The target was a cupin domain-containing protein.

Target sequence: MIKAFSKEIAKALVDPLVGIGIAELAKGKALNSFGTRIAAGKKVGCHAHFHGEEWYIILAGRGRMYLGDVENQKLVNFRNHNVKQGDIFCIPPGTAHQLQAESQLDLIFLCPNSHLETDRILFPDMC

Starting minibinder sequence: MPLSEESYKALLRDMRARARKAGNPEDIEELEREALRKVKNSPNYPVMRILIDEMFDSFLRRL

Predicted complex (target, then binder):
């Protein structure tokens, strides 16, 4: 099944306090894909997964991806990167990540089913 | 049967009102579990899961 990001994200429900719209796109056996629109200045929760990868494709706008490696239930090796239209990157298992939008930020992320169930651990904000 | 936009908004309003009265992380986490149970069998569960997670993460950050 083919899905258009702009069409699906326009229908997404957005909680004004959170400022994030999520739209389910194509779904396979191994991976789910979601369209995401983050309002300028808003951020997702800081979290990590311990199995599988999470891939990000930035479609429009600017943001900053904050990273920290999980060791002994704490974050170490803090770093961050600008992300912008056209960027693609992979978050490996064991790396906590938190995405903050600087402008309105449109992206696709891919994840296995477990990331939507039990394989998600919350950490304190890095930004 | 998927939740309508109005039913989803009503669920979130109820959970948000109750989360504001919670004084500890355990009560916030129980509210999150209740919200997730209410949407678990919805065809749009993956989207609802992400949105509920982000909302409750924001409440936990305030504690």
């Amino acid at each position: 099944m083919i899905k258009a990001f702009s069409k699906e994200i326009a229908k997404a429900l957005v909680d004004p306090l959170v400022g994030i719209g999520i739209a389910e796109l194509a779904k396979g056996k191994a991976l789910n894909s979601f369209g995401t629109r983050i309002a300028a200045g808003k951020k997702v929760g800081c979290h990590a997964h311990f199995h599988g990868e999470e891939w990000y494709i930035i479609l429009a706008g600017r943001g900053r991806m904050y990273l920290g490696d999980v060791e002994n239930q704490k974050l170490v090796n803090f770093r961050n990167h600008n992300v912008k239209q056209g960027d693609i990157f992979c978050i490996p298992p064991g790396t906590a990540h938190q995405l903050q939008a600087e402008s309105q930020l449109d992206l696709i992320f891919l994840c296995p089913n477990s990331h939507l169930e039990t394989d998600r651990i919350l950490f304190p904000d890095m930004c | 049967m998927p939740l309508s936009e109005e039913s989803y908004k009503a669920l979130l309003r109820d959970m948000r009102a109750r989360a504001r009265k919670a004084g500890n992380p355990e009560d916030i986490e129980e509210l999150e579990r209740e919200a997730l149970r209410k949407v678990k069998n919805s065809p749009n569960y993956p989207v609802m899961r992400i949105l509920i997670d982000e909302m409750f993460d924001s409440f936990l950050r305030r504690l």

All structures described here, and all gains, losses and ties in binding, were computed rather than measured.

## Design 1

Ile50Met, Phe59Ile and Arg61Gln, all in the binder's third helix, gave a better predicted binder than the starting sequence. Met50 kept isoleucine's contacts with target Ile22, Phe34 and Leu116 and also reached Phe109, suggesting that a longer, flexible side chain suited this hydrophobic patch. Gln61 stayed against target Asp125 without arginine's salt bridge, position 59 made no steady contact, and binder Leu12 newly met target Asp15. No mutation could be credited alone, and all three entered the parent sequence.

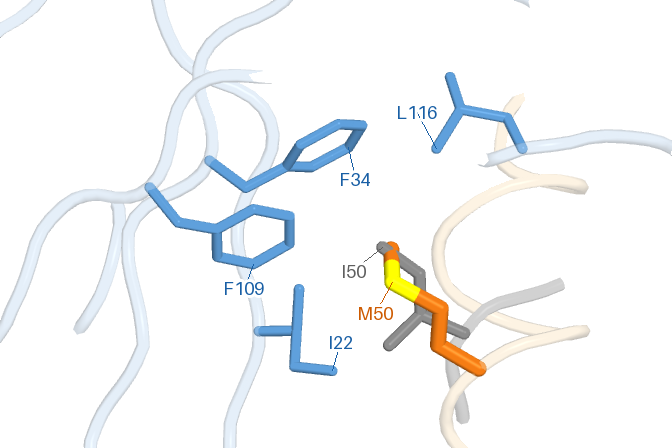
Ile50Met with target Ile22, Phe34, Phe109 and Leu116, showing the old side chain in gray, the new in orange and target residues in blue. In every panel, a dashed line is a polar contact in that particular model; some don't hold up in repeat predictions, and the text doesn't count them.

## Design 2

When Glu5Asn, Leu12Asp and Glu54Asp were introduced, the predicted complex was far weaker, and the parent sequence was kept. In the parent, first-helix Glu5 and Leu12 touched target Leu13 and Asp15, respectively. Third-helix Glu54 lay against target Ile20 and Val44, hydrogen-bonded to the Gly45 backbone and paired with Arg120. The variant could not be placed reliably, so charge repulsion at position 12 and lost reach at 54 were only possibilities.

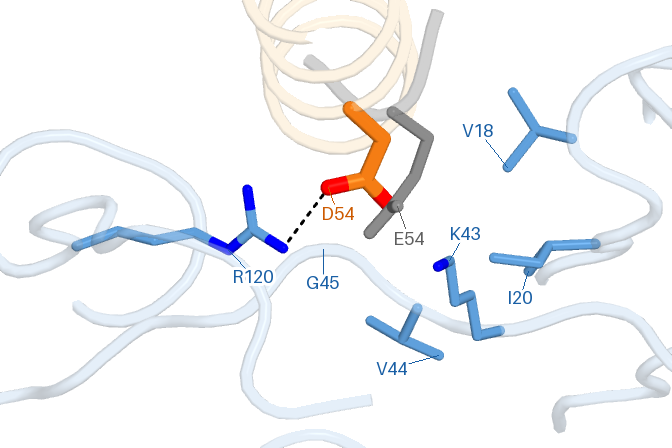
Glu54Asp with target Ile20, Val44, Gly45 and Arg120.

## Design 3

Arg16Val with Glu54Gly produced weaker predicted binding, and neither was retained. Arg16, in the first helix, had formed a salt bridge with target Asp15 and touched Leu17. No dependable structure emerged, but valine cannot form that bridge, and glycine both removes the side chain and tends to destabilize helices.

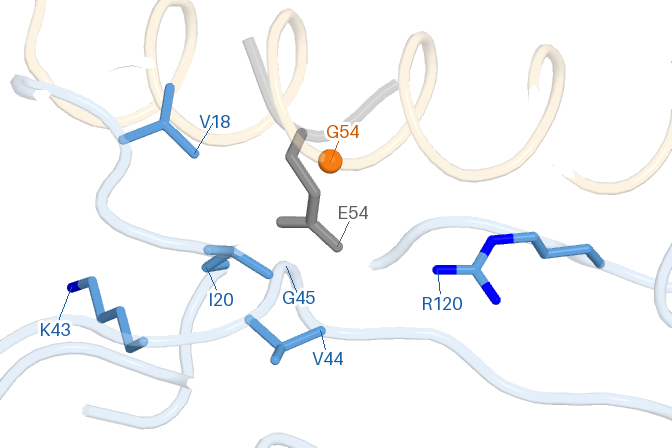
Glu54Gly with target Ile20, Val44, Gly45 and Arg120.

## Design 4

Between the parent sequence and a variant carrying Tyr8Phe, Lys38Glu and Glu54Gln, neither was predicted to bind better, so the parent stayed. Gln54 kept glutamate's contacts except the salt bridge to target Arg120, suggesting that the charge was dispensable. First-helix Phe8 rested on target Leu13 as tyrosine had, joined by binder Val47, Met48 and Leu51. Position 38, in the second helix, had no lasting contact.

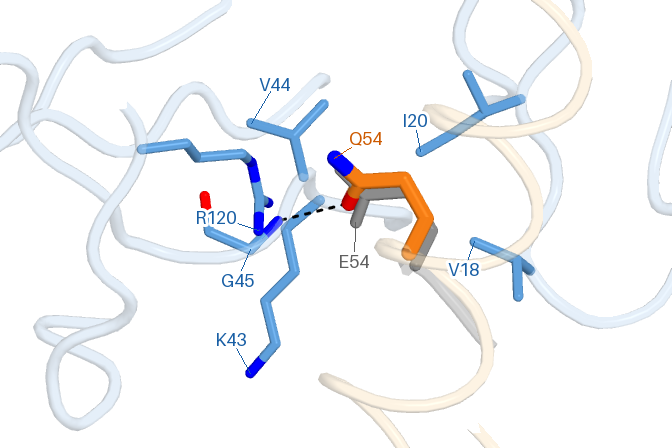
Glu54Gln with target Ile20, Val44, Gly45 and Arg120.

## Design 5

With Met55Leu and Gln61Arg in the third helix, the modelled complex was about as tight as before, and the parent was unchanged. Leucine covered target Val18 as methionine had. Arg61 restored the salt bridge to target Asp125 but also approached the target's positive Lys43, so attraction and repulsion may have cancelled.

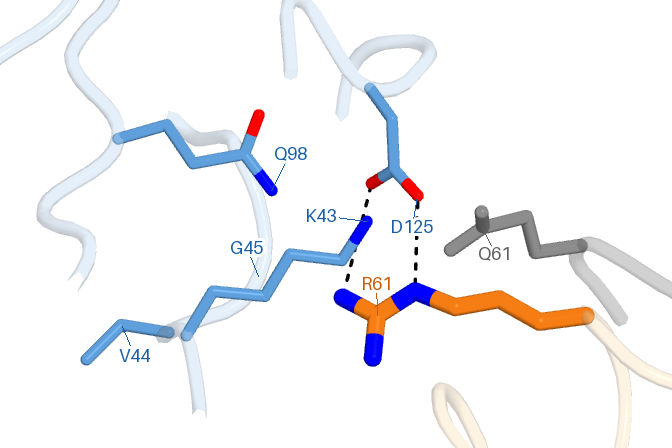
Gln61Arg with target Lys43 and Asp125.

## Design 6

Glu5Gln and Arg13Ala, both in the first helix, left predicted binding essentially unaltered and were not carried forward. Gln5 traded contact with target Leu13 for a hydrogen bond to the target's Lys11 backbone. Binder position 13 had no steady contact in either form. Elsewhere, new packing on target Leu13 and Leu116 came with losses at Asp15 and Leu122.

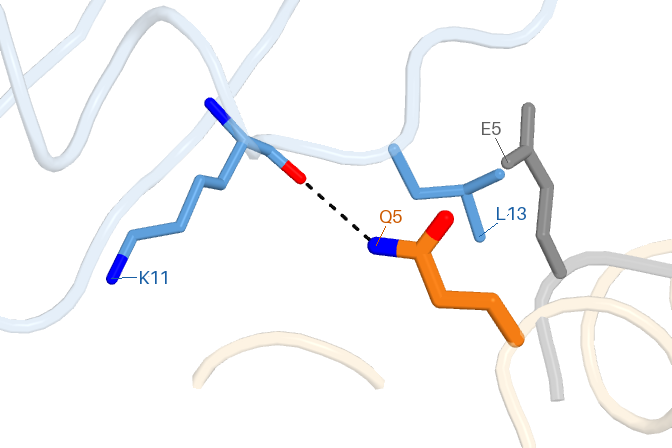
Glu5Gln with target Lys11 and Leu13.

## Design 7

Of the parent sequence and the variant with Glu5Trp, Arg49Tyr and Met50Ile, the better predicted binder was the parent, which remained. Its third-helix Arg49 hydrogen-bonded to the backbone of target Glu117, and its Met50 reached target Phe109. Losing these, or crowding target Leu13 with tryptophan, might have mattered, but the variant's placement was too uncertain to tell.

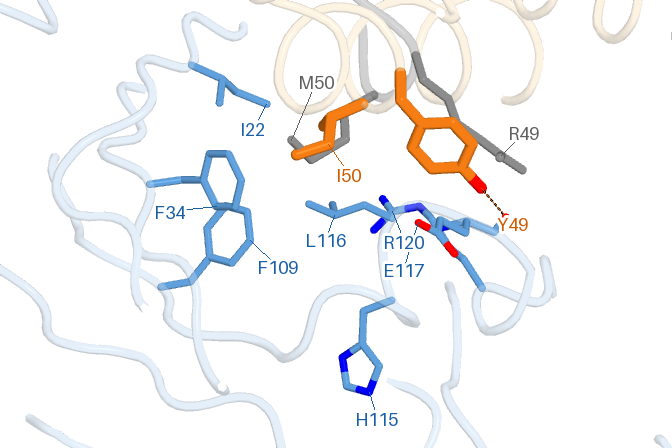
Met50Ile and Arg49Tyr with target Ile22, Phe34, Phe109, Leu116 and Glu117.

## Design 8

When Glu5Gln was introduced alone, the predicted complex was tighter, and this became the parent sequence. Gln5 kept the contact with target Leu13 and added a hydrogen bond to the target's Val14 backbone. An amide can donate a hydrogen bond where a charged carboxylate cannot, which plausibly explained the gain. By comparison, Arg13Ala seemed to have offset this benefit in design 6.

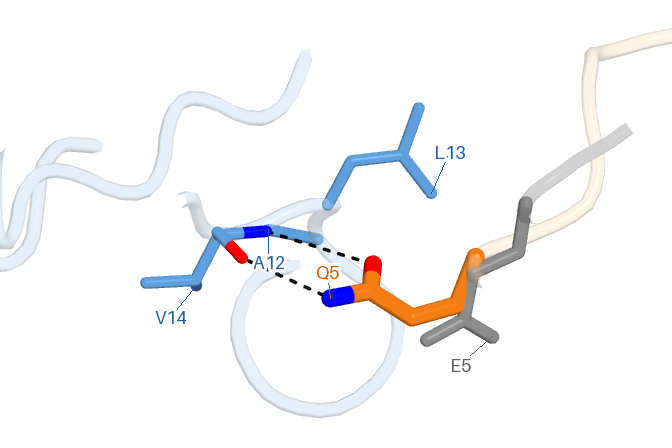
Glu5Gln with target Ala12, Leu13 and Val14.

## Design 9

Gln5Met with Tyr8Phe produced much the same computed binding, so the parent stood. Both new side chains touched target Leu13, but neither engaged Val14 as its predecessor had. New packing, by binder Lys9 and Leu51 on target Leu13 and binder Asp53 on target Arg120, may have compensated.

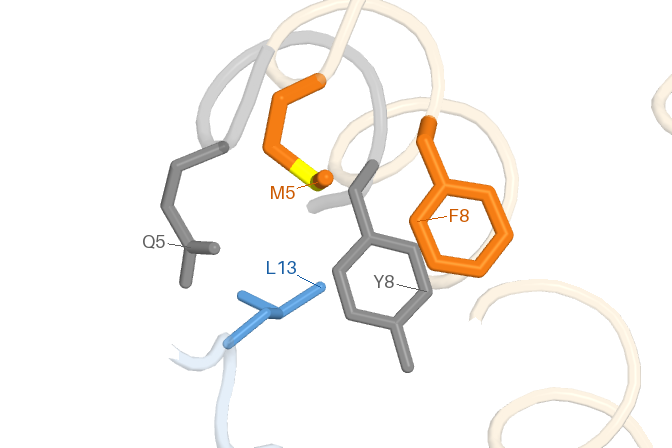
Gln5Met and Tyr8Phe with target Leu13, the old binder laid onto the new pose.

## Design 10

Set against the parent sequence, the variant with Arg49Lys and Glu54His was the better predicted binder and replaced it. Arg49 had hydrogen-bonded to the backbones of target Leu116 and Glu117; lysine lay against both but bonded only to Glu117. His54 retained just the contact with target Ile20, while binder Leu60 gained one with target Leu122. With several polar interactions gone, the contacts did not readily explain the improvement.

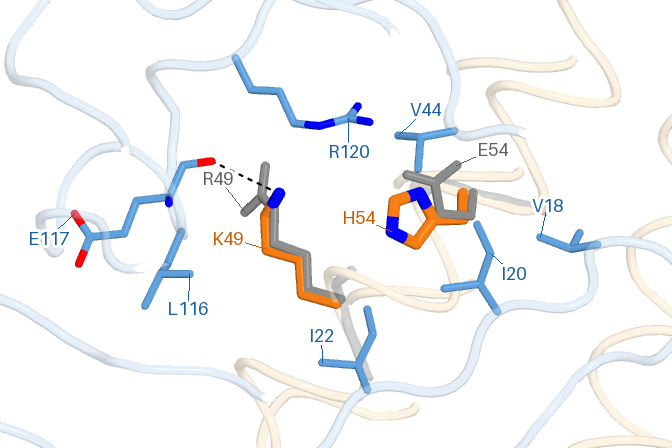
Glu54His and Arg49Lys with target Ile20, Val44, Leu116, Glu117 and Arg120.

## Design 11

After Tyr8Leu, Pro46Arg and Gln61Asn, the complex was about equal in predicted strength, and none was kept. Third-helix Pro46 had touched only target Phe34. Arginine's additions included a salt bridge to target Glu24 and a hydrogen bond to Asn32, but it sat near the target's like-charged Lys27. Asn61 hydrogen-bonded to target Asp125, whereas Leu8 lost tyrosine's contacts with target Val14 and Asp15. The gains and losses apparently balanced.

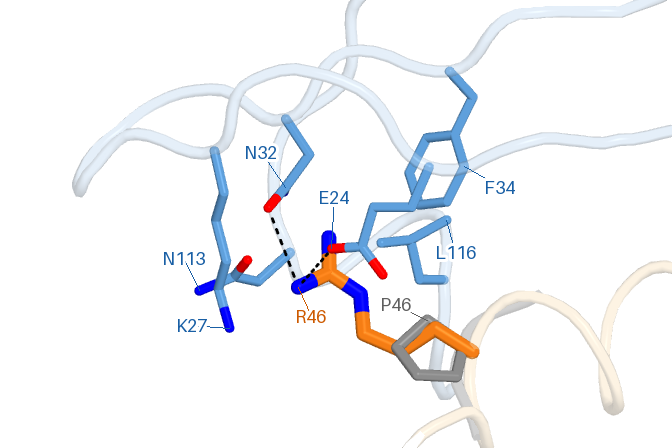
Pro46Arg with target Glu24, Lys27, Asn32 and Phe34.

## Design 12

Gln5Leu and Leu12Met produced far weaker predicted binding and were dropped. Leu5 still touched target Leu13 but lost the hydrogen bond to Val14. Met12 only grazed target Asp15, and binder Tyr8 came off target Leu13. Because design 9 had tolerated losing the same bond, broader disruption of first-helix packing seemed the likelier cause.

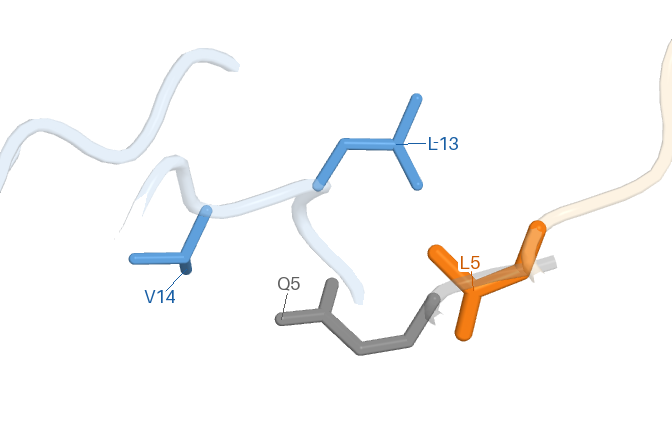
Gln5Leu with target Leu13 and Val14.

## Design 13

Between the parent sequence and the variant with Val47Ala and Gln61Tyr, the parent was by far the better predicted binder and stayed. Third-helix Val47 had covered target Ile22, Glu24 and Phe34, while alanine reached only Ile22, probably leaving a gap. Tyr61 left target Asp125 for Leu122, Phe123 and Pro124, and binder Leu60 lost its hold on target Leu122. Either mutation could have been responsible.

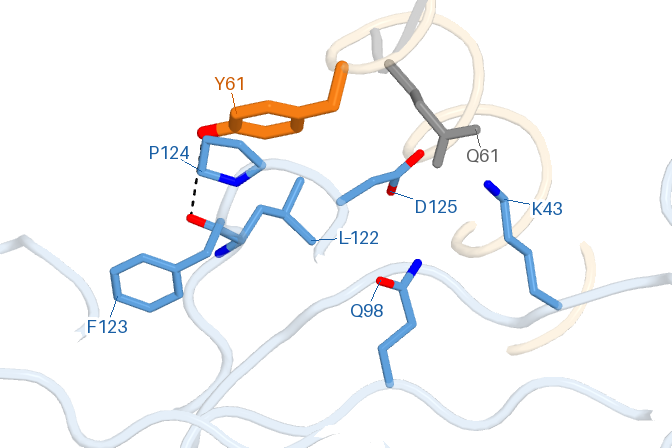
Gln61Tyr with target Leu122, Phe123, Pro124 and Asp125.

## Design 14

When Tyr8Gln, Asp53Tyr and Gln61Asn were introduced, the modelled complex was weaker, leaving the parent in place. Third-helix Tyr53 leaned on target Arg120, and Asn61 hydrogen-bonded to target Asp125. However, Gln8 scarcely reached target Leu13, where tyrosine had spanned Leu13, Val14 and Asp15. Losing that hydrophobic cover may have outweighed the additions.

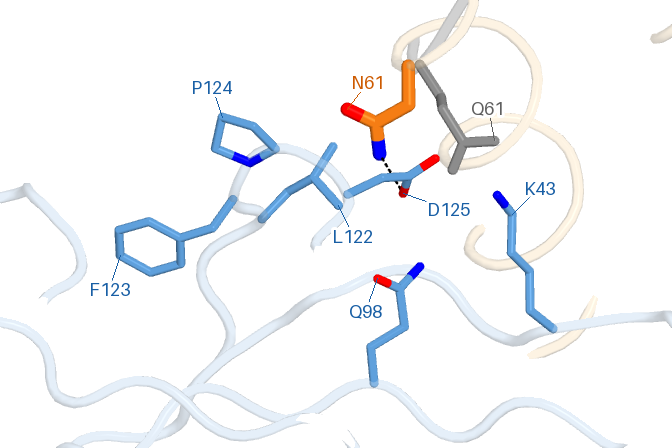
Gln61Asn with target Phe123, Pro124 and Asp125.

## Design 15

Ser7Glu with Asp53Gln produced tighter predicted binding, and both joined the parent sequence. Asp53 had only brushed target Arg120, whereas the longer glutamine lay against it, and binder Met55 gained contact with target Val18. First-helix position 7 made no steady contact before or after, so Gln53 offered the more direct explanation, although it was not tested alone.

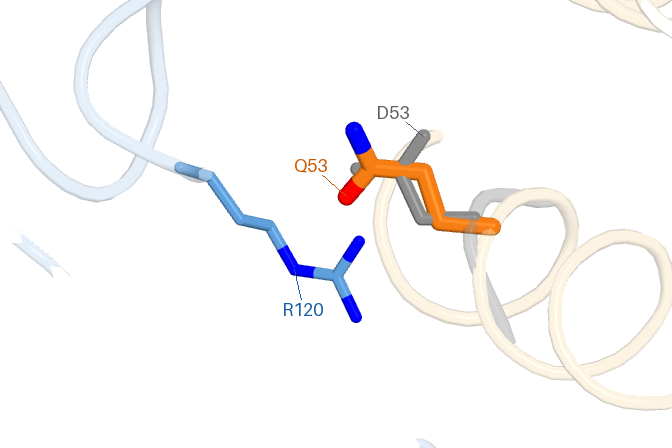
Asp53Gln with target Arg120.

## Design 16

Of the parent sequence and the variant with Met1Asn and Arg16Tyr, the parent was predicted to bind far better and was retained. Position 1, in a loop, had no lasting contact. Tyr16 still touched target Leu17 but lost the salt bridge to Asp15. Binder Gln5 and Tyr8 also lost contacts with the same target loop, suggesting that the bridge had helped position the first helix.

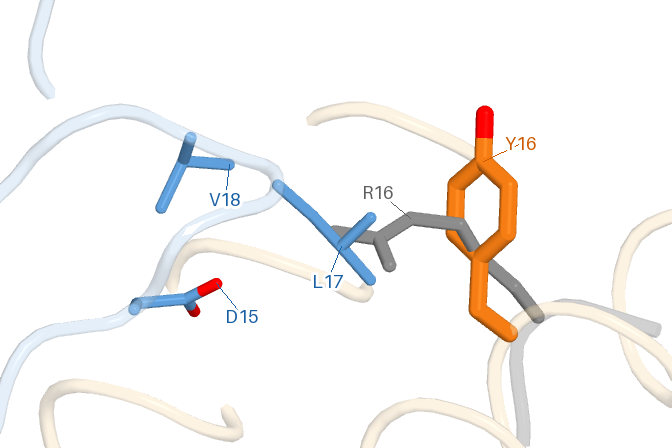
Arg16Tyr with target Asp15, Leu17 and Val18.

## The final design

Design 15 was the best overall and was predicted to bind far better than the start, with a confidently modelled interface. It carried Glu5Gln, Ser7Glu, Arg49Lys, Ile50Met, Asp53Gln, Glu54His, Phe59Ile and Arg61Gln.

Final sequence: MPLSQEEYKALLRDMRARARKAGNPEDIEELEREALRKVKNSPNYPVMKMLIQHMFDSILQRL

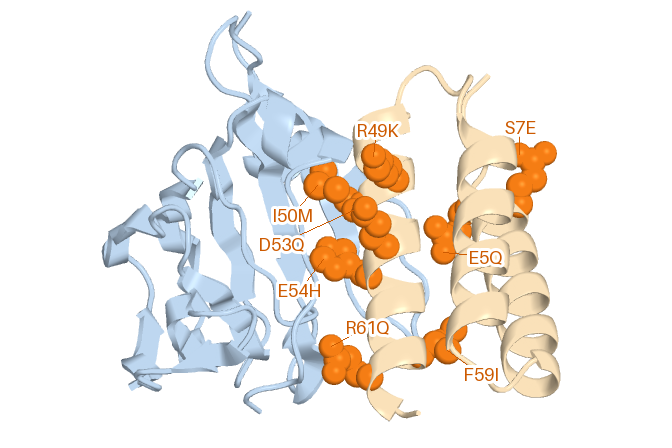
The final complex, with the target pale blue, the binder pale orange and side chains that differ from the start as orange spheres.

## What the predictions favored

Along the target loop from Leu13 to Leu17, the predictions favored a first helix with Gln5 bonding to the backbone, an aromatic or hydrophobic residue at 8, leucine at 12, and Arg16 paired with target Asp15.

In the third helix, they favored hydrophobic Val47 and Met50 over the patch around target Ile22 and Phe34, with methionine or leucine at 55 against target Val18. Polar binder residues completed the interface: Lys49 at the backbone of target Leu116 and Glu117, Gln53 and Asp57 at target Arg120, His54 over target Ile20 and Val44, and Gln61 at target Asp125.

The changes to avoid, judged only from designs with several mutations, were replacing binder Leu12 or Arg16, shrinking position 47 or 54, placing glutamine at 8, and adding bulky aromatics at 5, 49 or 61. Designs that gained a salt bridge beside a like charge showed no predicted benefit.